# Mutating a nanobody against a putative pterin-4-alpha-carbinolamine dehydratase

Target sequence: MAALLNDAEIEERLGDLTGWTRQGNEIRKTFQLPSFPSAIAFVVNVAFLAEAAGHHPDIDIRWRKVTLSLSTHDAGGLTGKDFDLAAQIDEII

Starting nanobody: QVQLQESGGGLVQAGGSLRLSCAASGSISGLLGMGWYRQAPGKQRELVAAILFDGDTMYANSVKGRFTISRDNAANTVYLQMNSLKPEDTAVYYCNVLRLEDGHRLTFYWGQGTQVTVSS

Here is the predicted structure of the unmutated complex.
């Protein structure tokens, strides 16, 4: 069971990431890919990582821009799962 | 709707090799990628390797340089060549596929798993 992070913990974990920002109970990052097919391939890569983690982002695709939003809905906020998956996703690029 | 059959597992000594196969059948149009995961007793399932519709591959850091994923598109079969096996590679290996359903839903389908045991 993932523990809900407090504001200080969230700030610390965000400091370890690049380009992720907090919006309430979620963290979000927009990735710009070289082409629409590259954006779709990136989303498929994210799907395989998310499935392994048992934790899935909200995904918004606008042509070559992919915005990922992570939150732990069952916990009512942000947990280590959100930040761990964010770090794995950053390694795709 | 998609049936997956893994094969190729077994017992092997450290340093040895195995080749896993996973054949997909049934409603196989719209496959976006195929992957291998593994789970050791008491451990979380982890992604080992995946091959996507465009041929791109992904590997866990622990298997890079030792494992190779490949695909035979005509046979809808994915292979995992596992070289230089170590006791920590011991696990049940599961294949899965990601399919686009009905033009709008993404669904993972899973195989039953095949045991790989690497003795020291």
């Amino acid at each position: 069971m993932a523990a809900l992070l407090n504001d200080a913990e969230i700030e610390e974990r965000l400091g370890d990431l690049t380009g992720w920002t907090r919006q309430g109970n979620e963290i979000r990052k927009t990735f710009q890919l070289p082409s629409f097919p590259s954006a779709i391939a990136f989303v498929v890569n994210v799907a395989f990582l998310a499935e392994a983690a048992g934790h899935h982002p909200d995904i918004d695709i606008r042509w070559r821009k992919v915005t990922l939003s992570l939150s732990t809905h069952d916990a009512g906020g942000l947990t280590g799962k959100d930040f761990d998956l964010a770090a794995q996703i950053d390694e795709i690029i | 709707q998609v049936q997956l059959q893994e094969s190729g597992g077994g017992l092997v000594q450290a340093g040895g090799s195995l080749r896993l196969s996973c054949a997909a059948s049934g409603s196989i149009s719209g496959l976006l990628g195929m992957g291998w995961y593994r789970q050791a007793p008491g451990k979380q399932r982890e992604l080992v390797a995946a091959i996507l519709f465009d041929g791109d591959t992904m590997y866990a850091n622990s298997v890079k340089g030792r494992f190779t994923i490949s695909r035979d598109n005509a046979a809808n079969t994915v292979y995992l060549q596992m070289n230089s096996l170590k006791p920590e590679d011991t696990a049940v290996y599961y294949c899965n596929v990601l399919r686009l359903e009905d033009g709008h839903r993404l669904t993972f389908y899973w195989g039953q798993g095949t045991q790989v045991t690497v003795s020291s």

The site was a helical face of the target, a putative pterin-4-alpha-carbinolamine dehydratase. Its F48 was surrounded by the nanobody's Y37, L47, A50, L98 and F108, with Y37 also hydrogen bonding to its backbone. To one side, the binder's CDR1 and CDR2 loops covered target I40, A41, V44, N45 and L49. To the other, binder F108 and W110 met target E51.

All structures and binding effects here were computed, not measured. Each trial mutated the baseline, meaning the best nanobody so far. Numbering is sequential along each chain, rather than following an antibody scheme.

## Trial 1: L31I, M58L and H104F

With L31I, M58L and H104F, predicted binding came out weaker than for the baseline. Of the original residues, only M58 in CDR2 had steady contacts, with target N45 and L49. The variant had no reliable modelled position on the target, so the responsible mutation was unclear.

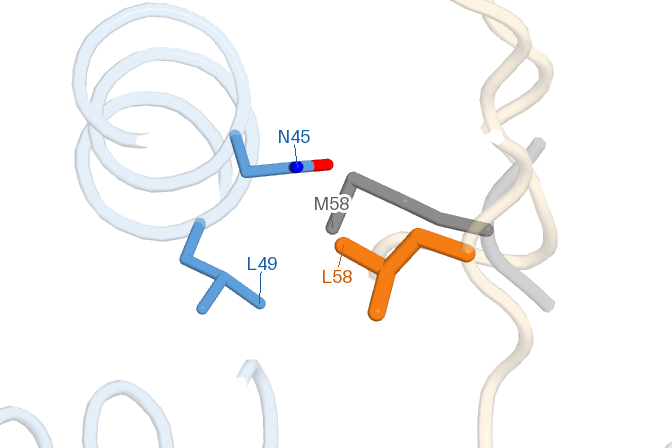
M58L beside target N45 and L49, with the old side chain gray, the new one orange and target residues blue. Only one of the repeated predictions is pictured each time, with dashes for its possible hydrogen bonds; a bond that most other predictions lack is treated as absent in the text.

## Trial 2: D54L, D56E and M58L

For binding, the CDR2 mutations D54L, D56E and M58L were predicted to be detrimental. D54 had only grazed target A41, and D56 had no lasting partner. The variant could not be placed confidently, leaving no new contacts to explain the decline.

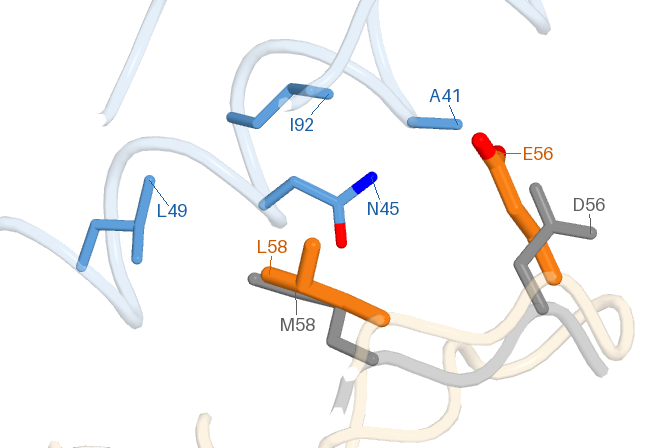
M58L and D56E with target A41, N45, L49 and I92.

## Trial 3: G33T, D54E and N96D

Under G33T, D54E and N96D, the modelled interface became weaker. G33 in CDR1 and N96 in CDR3 had both brushed target F48. No clear binding arrangement emerged, but extra bulk or a negative charge beside that nonpolar ring may have been unwelcome.

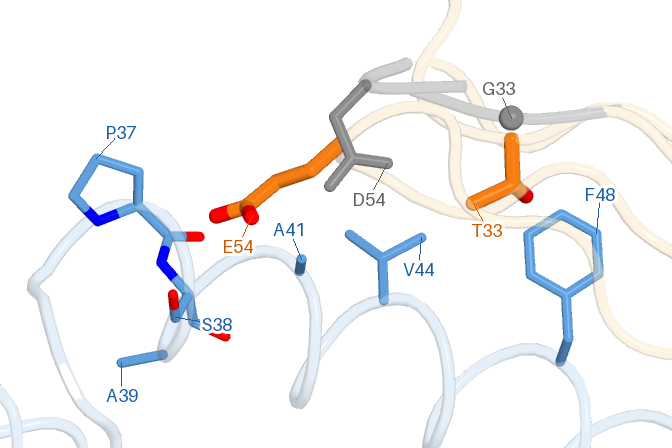
G33T and D54E, overlaid on the baseline, near target A41, V44 and F48.

## Trial 4: L32F, L98I and F108I

L32F, L98I and F108I probably impaired binding, according to the prediction. L32 had rested on target V44, L98 on target F48, and F108 across target A47, F48 and E51. The replacements' contacts were uncertain. All three remained hydrophobic, suggesting that shape mattered too.

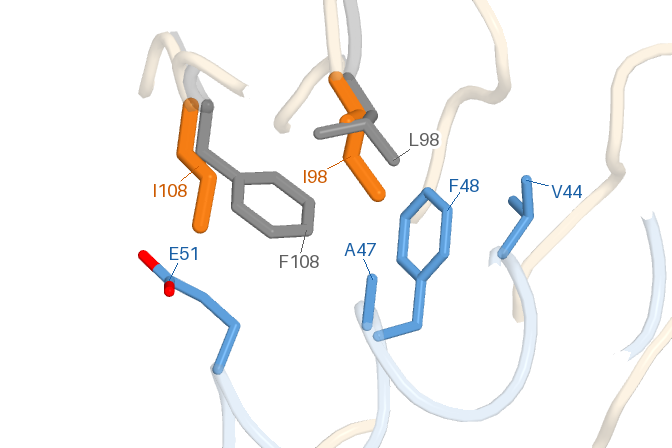
L98I and F108I, overlaid on the baseline, with target V44, A47, F48 and E51.

## Trial 5: F53W, L98I and F108E

For the F53W, L98I and F108E variant, predicted affinity declined, and the model found no convincing fit. F53 in CDR2 had covered target I40, A41 and V44, where tryptophan might have been too large. Glutamate at 108 could also have been repelled by target E51. The starting design remained the baseline.

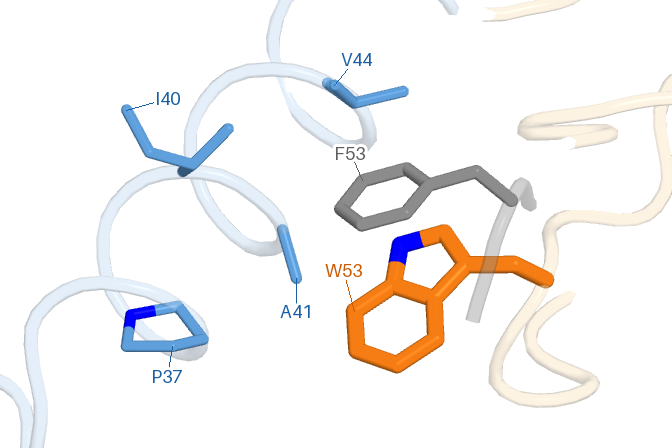
F53W beside target P37, I40, A41 and V44.

## Trial 6: L52N, M58L and D102P

With L52N, M58L and D102P, computed binding came out stronger, and this became the baseline. In CDR2, N52 kept its contact with target V44 and L58 kept target L49, but both stopped packing against target N45. Framework L47 gained target L49, while W110 lost target E51. Position 102 in CDR3 had no steady contact before or after.

Removing a greasy leucine from beside the polar target N45 may have helped, though no mutation was isolated. M58L had also appeared in two weaker variants, so its effect could not be read from any one combination.

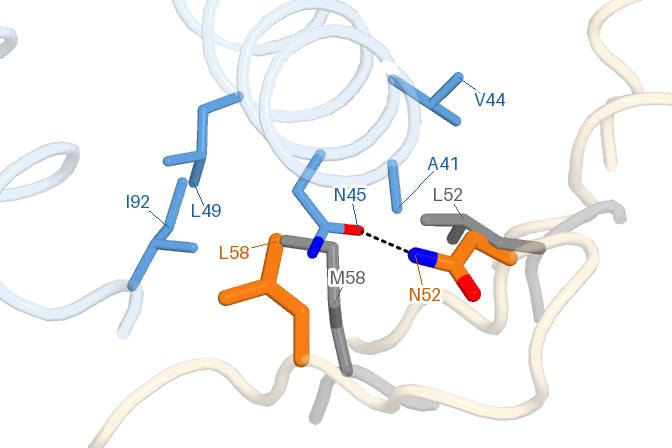
L52N and M58L with target A41, V44, N45 and L49.

## Trial 7: L32F, F53A and L58F

L32F, F53A and L58F were predicted to be highly detrimental to binding, and the complex was poorly defined. Alanine removed the ring that had covered target I40, A41 and V44. The new phenylalanines may have crowded target V44 and L49, where leucines had fitted.

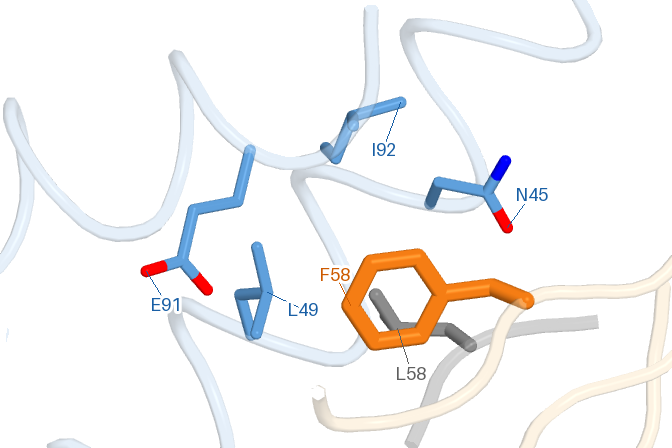
L58F among target N45, L49, E91 and I92.

## Trial 8: L32A, N52L and T107I

Under L32A, N52L and T107I, the predicted interface became much weaker. L32 and N52 had both touched target V44, while T107 had no stable contact. Shortening L32 and undoing the polar substitution at 52 were both plausible causes, but no trustworthy structure was available to separate them.

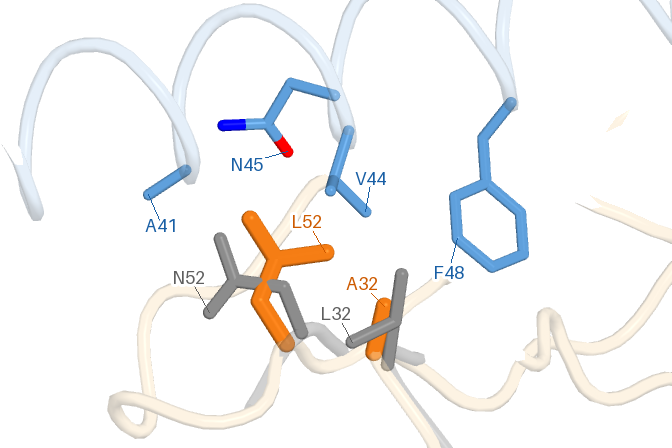
N52L and L32A near target A41, V44, N45 and F48.

## Trial 9: G33V, D54W and D56L

G33V, D54W and D56L probably impaired binding severely, judging by the model, which left the nanobody's placement unresolved. As with threonine earlier, a branched side chain at 33 may have lacked room near target F48. Tryptophan also added considerable bulk beside target A41.

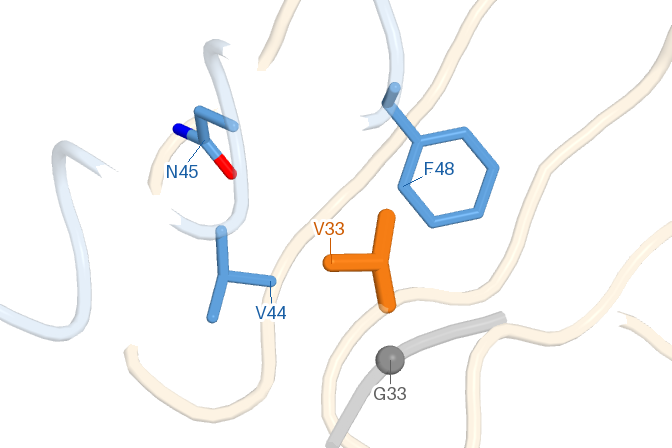
G33V near target V44, N45 and F48.

## Trial 10: I28L, D54L and D56E

For the I28L, D54L and D56E variant, predicted affinity improved greatly, making it the new baseline. L54 packed against target A41, which aspartate had only skimmed, plausibly because leucine suited that methyl group better than a charge did. The longer E56 just reached target A41 and N45, and position 28 in CDR1 still made no steady contact. Binder N52 gained a hydrogen bond to the backbone of target A41.

D54L and D56E had also been in trial 2, when position 52 was leucine. Their value may have depended on N52, whose amide can form a bond that leucine's side chain cannot, although positions 28 and 102 also differed.

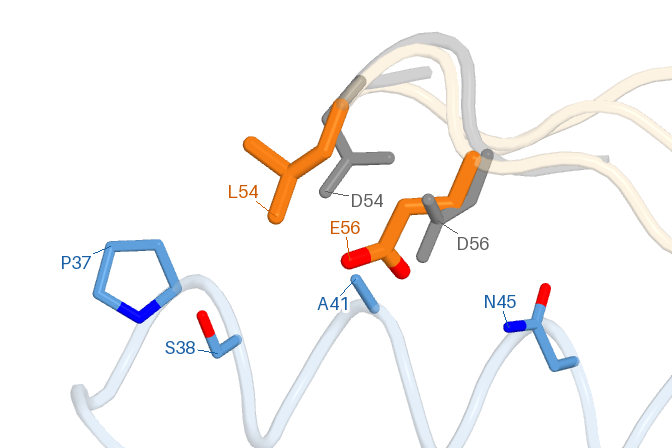
D54L and D56E with target P37, S38, A41 and N45.

## Trial 11: G35Y, L58Y and N96R

With G35Y, L58Y and N96R, predicted binding came out far weaker. G35 and N96 had lain at the edge of target F48, and L58 against target L49 and I92. All three replacements were larger, so crowding was a reasonable guess, although their contacts could not be established.

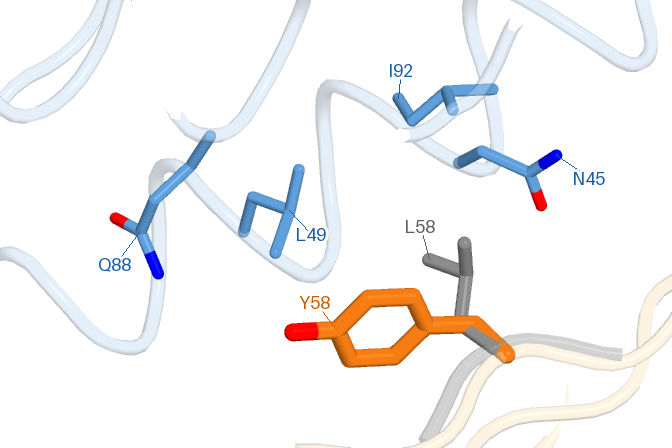
L58Y, overlaid on the baseline, with target N45, L49, Q88 and I92.

## Trial 12: G35I, A50L and F53Y

For computed binding, G35I, A50L and F53Y were strongly detrimental, with no dependable placement. The small G35 and A50 had bordered target F48, and enlarging them may have filled the space its ring needed. Tyrosine also brought a hydroxyl toward the nonpolar target I40, A41 and V44.

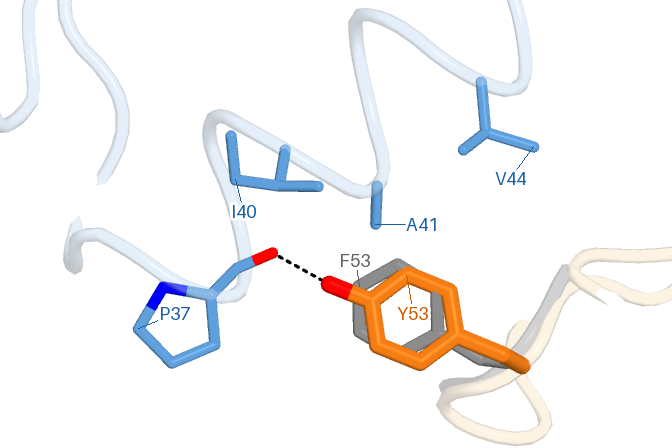
F53Y beside target P37, I40, A41 and V44.

## Trial 13: S29F, R99K and H104F

Under S29F, R99K and H104F, the modelled interface became stronger, and all three were carried forward. None of these CDR1 and CDR3 positions touched the target consistently, before or after, and binder L47 lost its contact with target L49. The contacts did not explain the gain.

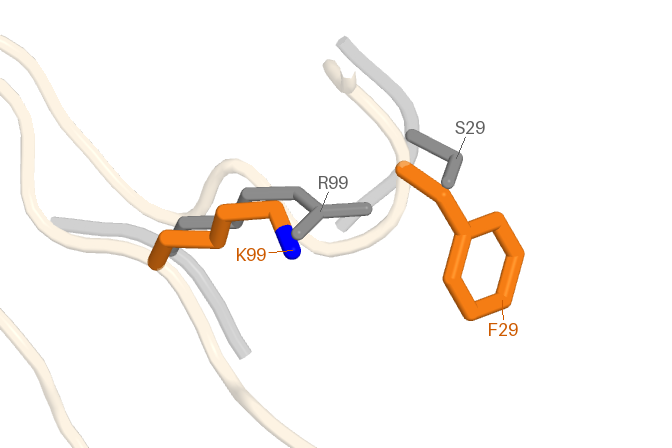
S29F and R99K, with no target residue close enough to be drawn.

## Trial 14: G35H, F53Y and L54I

G35H, F53Y and L54I probably hurt binding badly, as no credible complex was predicted. Histidine again put bulk near target F48, and tyrosine again altered the ring facing target I40, A41 and V44. Isoleucine, branching closer to the backbone, may also have met target A41 less well than leucine.

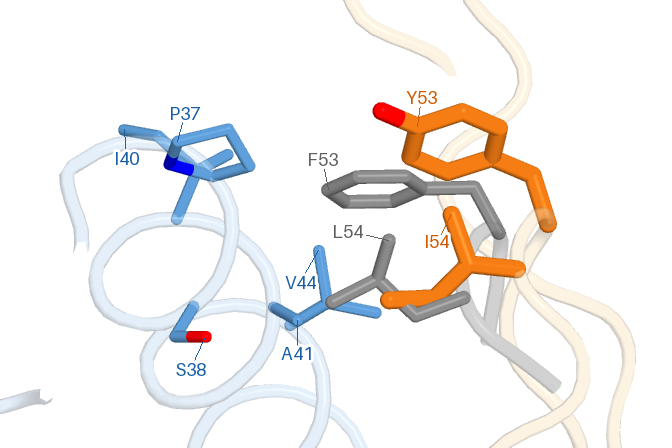
F53Y and L54I, overlaid on the baseline, with target I40, A41 and V44.

## Trial 15: L32M, M34G and F108W

For the L32M, M34G and F108W variant, predicted affinity declined sharply. M32 still touched target V44, and position 34 still grazed target F48. W108 kept the contacts with target A47, F48 and E51 and added a hydrogen bond to that glutamate. Binder L47 regained target L49, and N52 packed against target A41 and N45.

However, binder L98 lost both target V44 and F48. That central packing may have been worth more than the additions. Position 34 usually supports a nanobody's core, so glycine could also have loosened the fold.

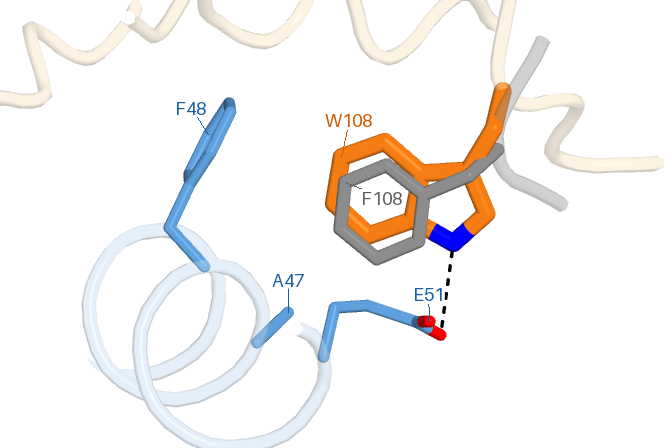
F108W against target A47, F48 and E51.

## Trial 16: F53L, L58M and F108L

With F53L, L58M and F108L, predicted binding came out far below the baseline, and the docking was uncertain. Leucines offered less flat surface than the rings that had covered target I40, A41 and V44 and target A47, F48 and E51. Position 58, facing target N45 and L49, returned to the more flexible methionine.

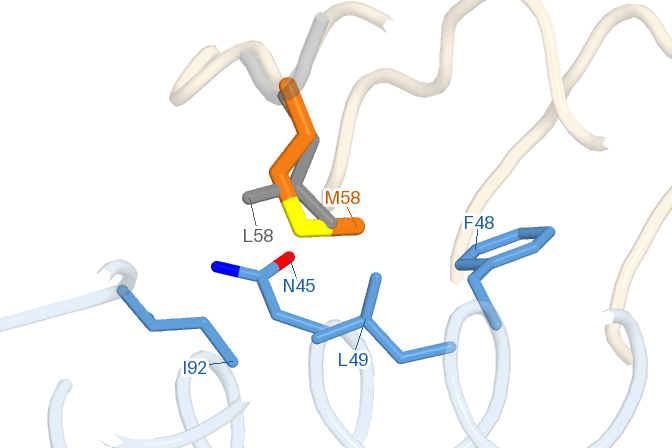
L58M with target N45, F48, L49 and I92.

## The resulting design

The best design came from trial 13: QVQLQESGGGLVQAGGSLRLSCAASGSLFGLLGMGWYRQAPGKQRELVAAINFLGETLYANSVKGRFTISRDNAANTVYLQMNSLKPEDTAVYYCNVLKLEPGFRLTFYWGQGTQVTVSS

It carried I28L, S29F, L52N, D54L, D56E, M58L, R99K, D102P and H104F, and was predicted to bind far better than the start. In its confidently modelled interface, N52 hydrogen bonded to both the target's A41 backbone and its N45.

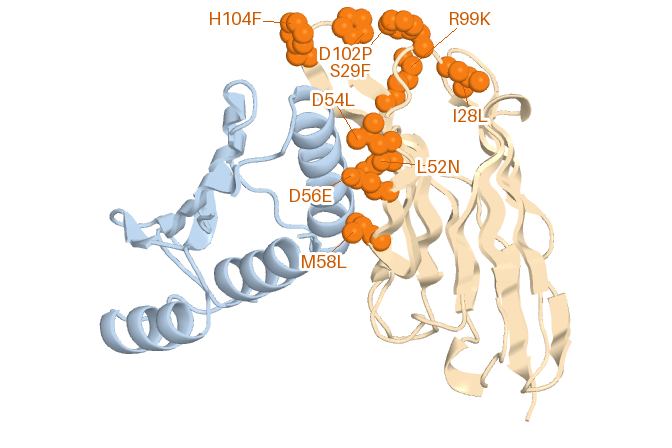
The final complex, with the target pale blue, the binder pale orange and side chains that differ from the start as orange spheres.

## What this target wants

The predictions favored a hydrophobic pocket around target F48, built from binder Y37, L47, A50, L98 and F108, with Y37 supplying a backbone hydrogen bond and W110 meeting target E51 alongside. They also favored phenylalanine at 53 over target I40, A41 and V44, and leucines at 32, 54 and 58 against target V44, A41 and L49, respectively. Among these nonpolar side chains, a small hydrogen-bonding asparagine suited position 52.

The changes to avoid were adding bulk at binder 33, 35 or 50, introducing charge at 96, placing aromatics at 58, and replacing L32, F53, L98 or F108. Every variant with one of these was predicted to bind more weakly, though mutations always came in threes, so each individual preference remains an inference.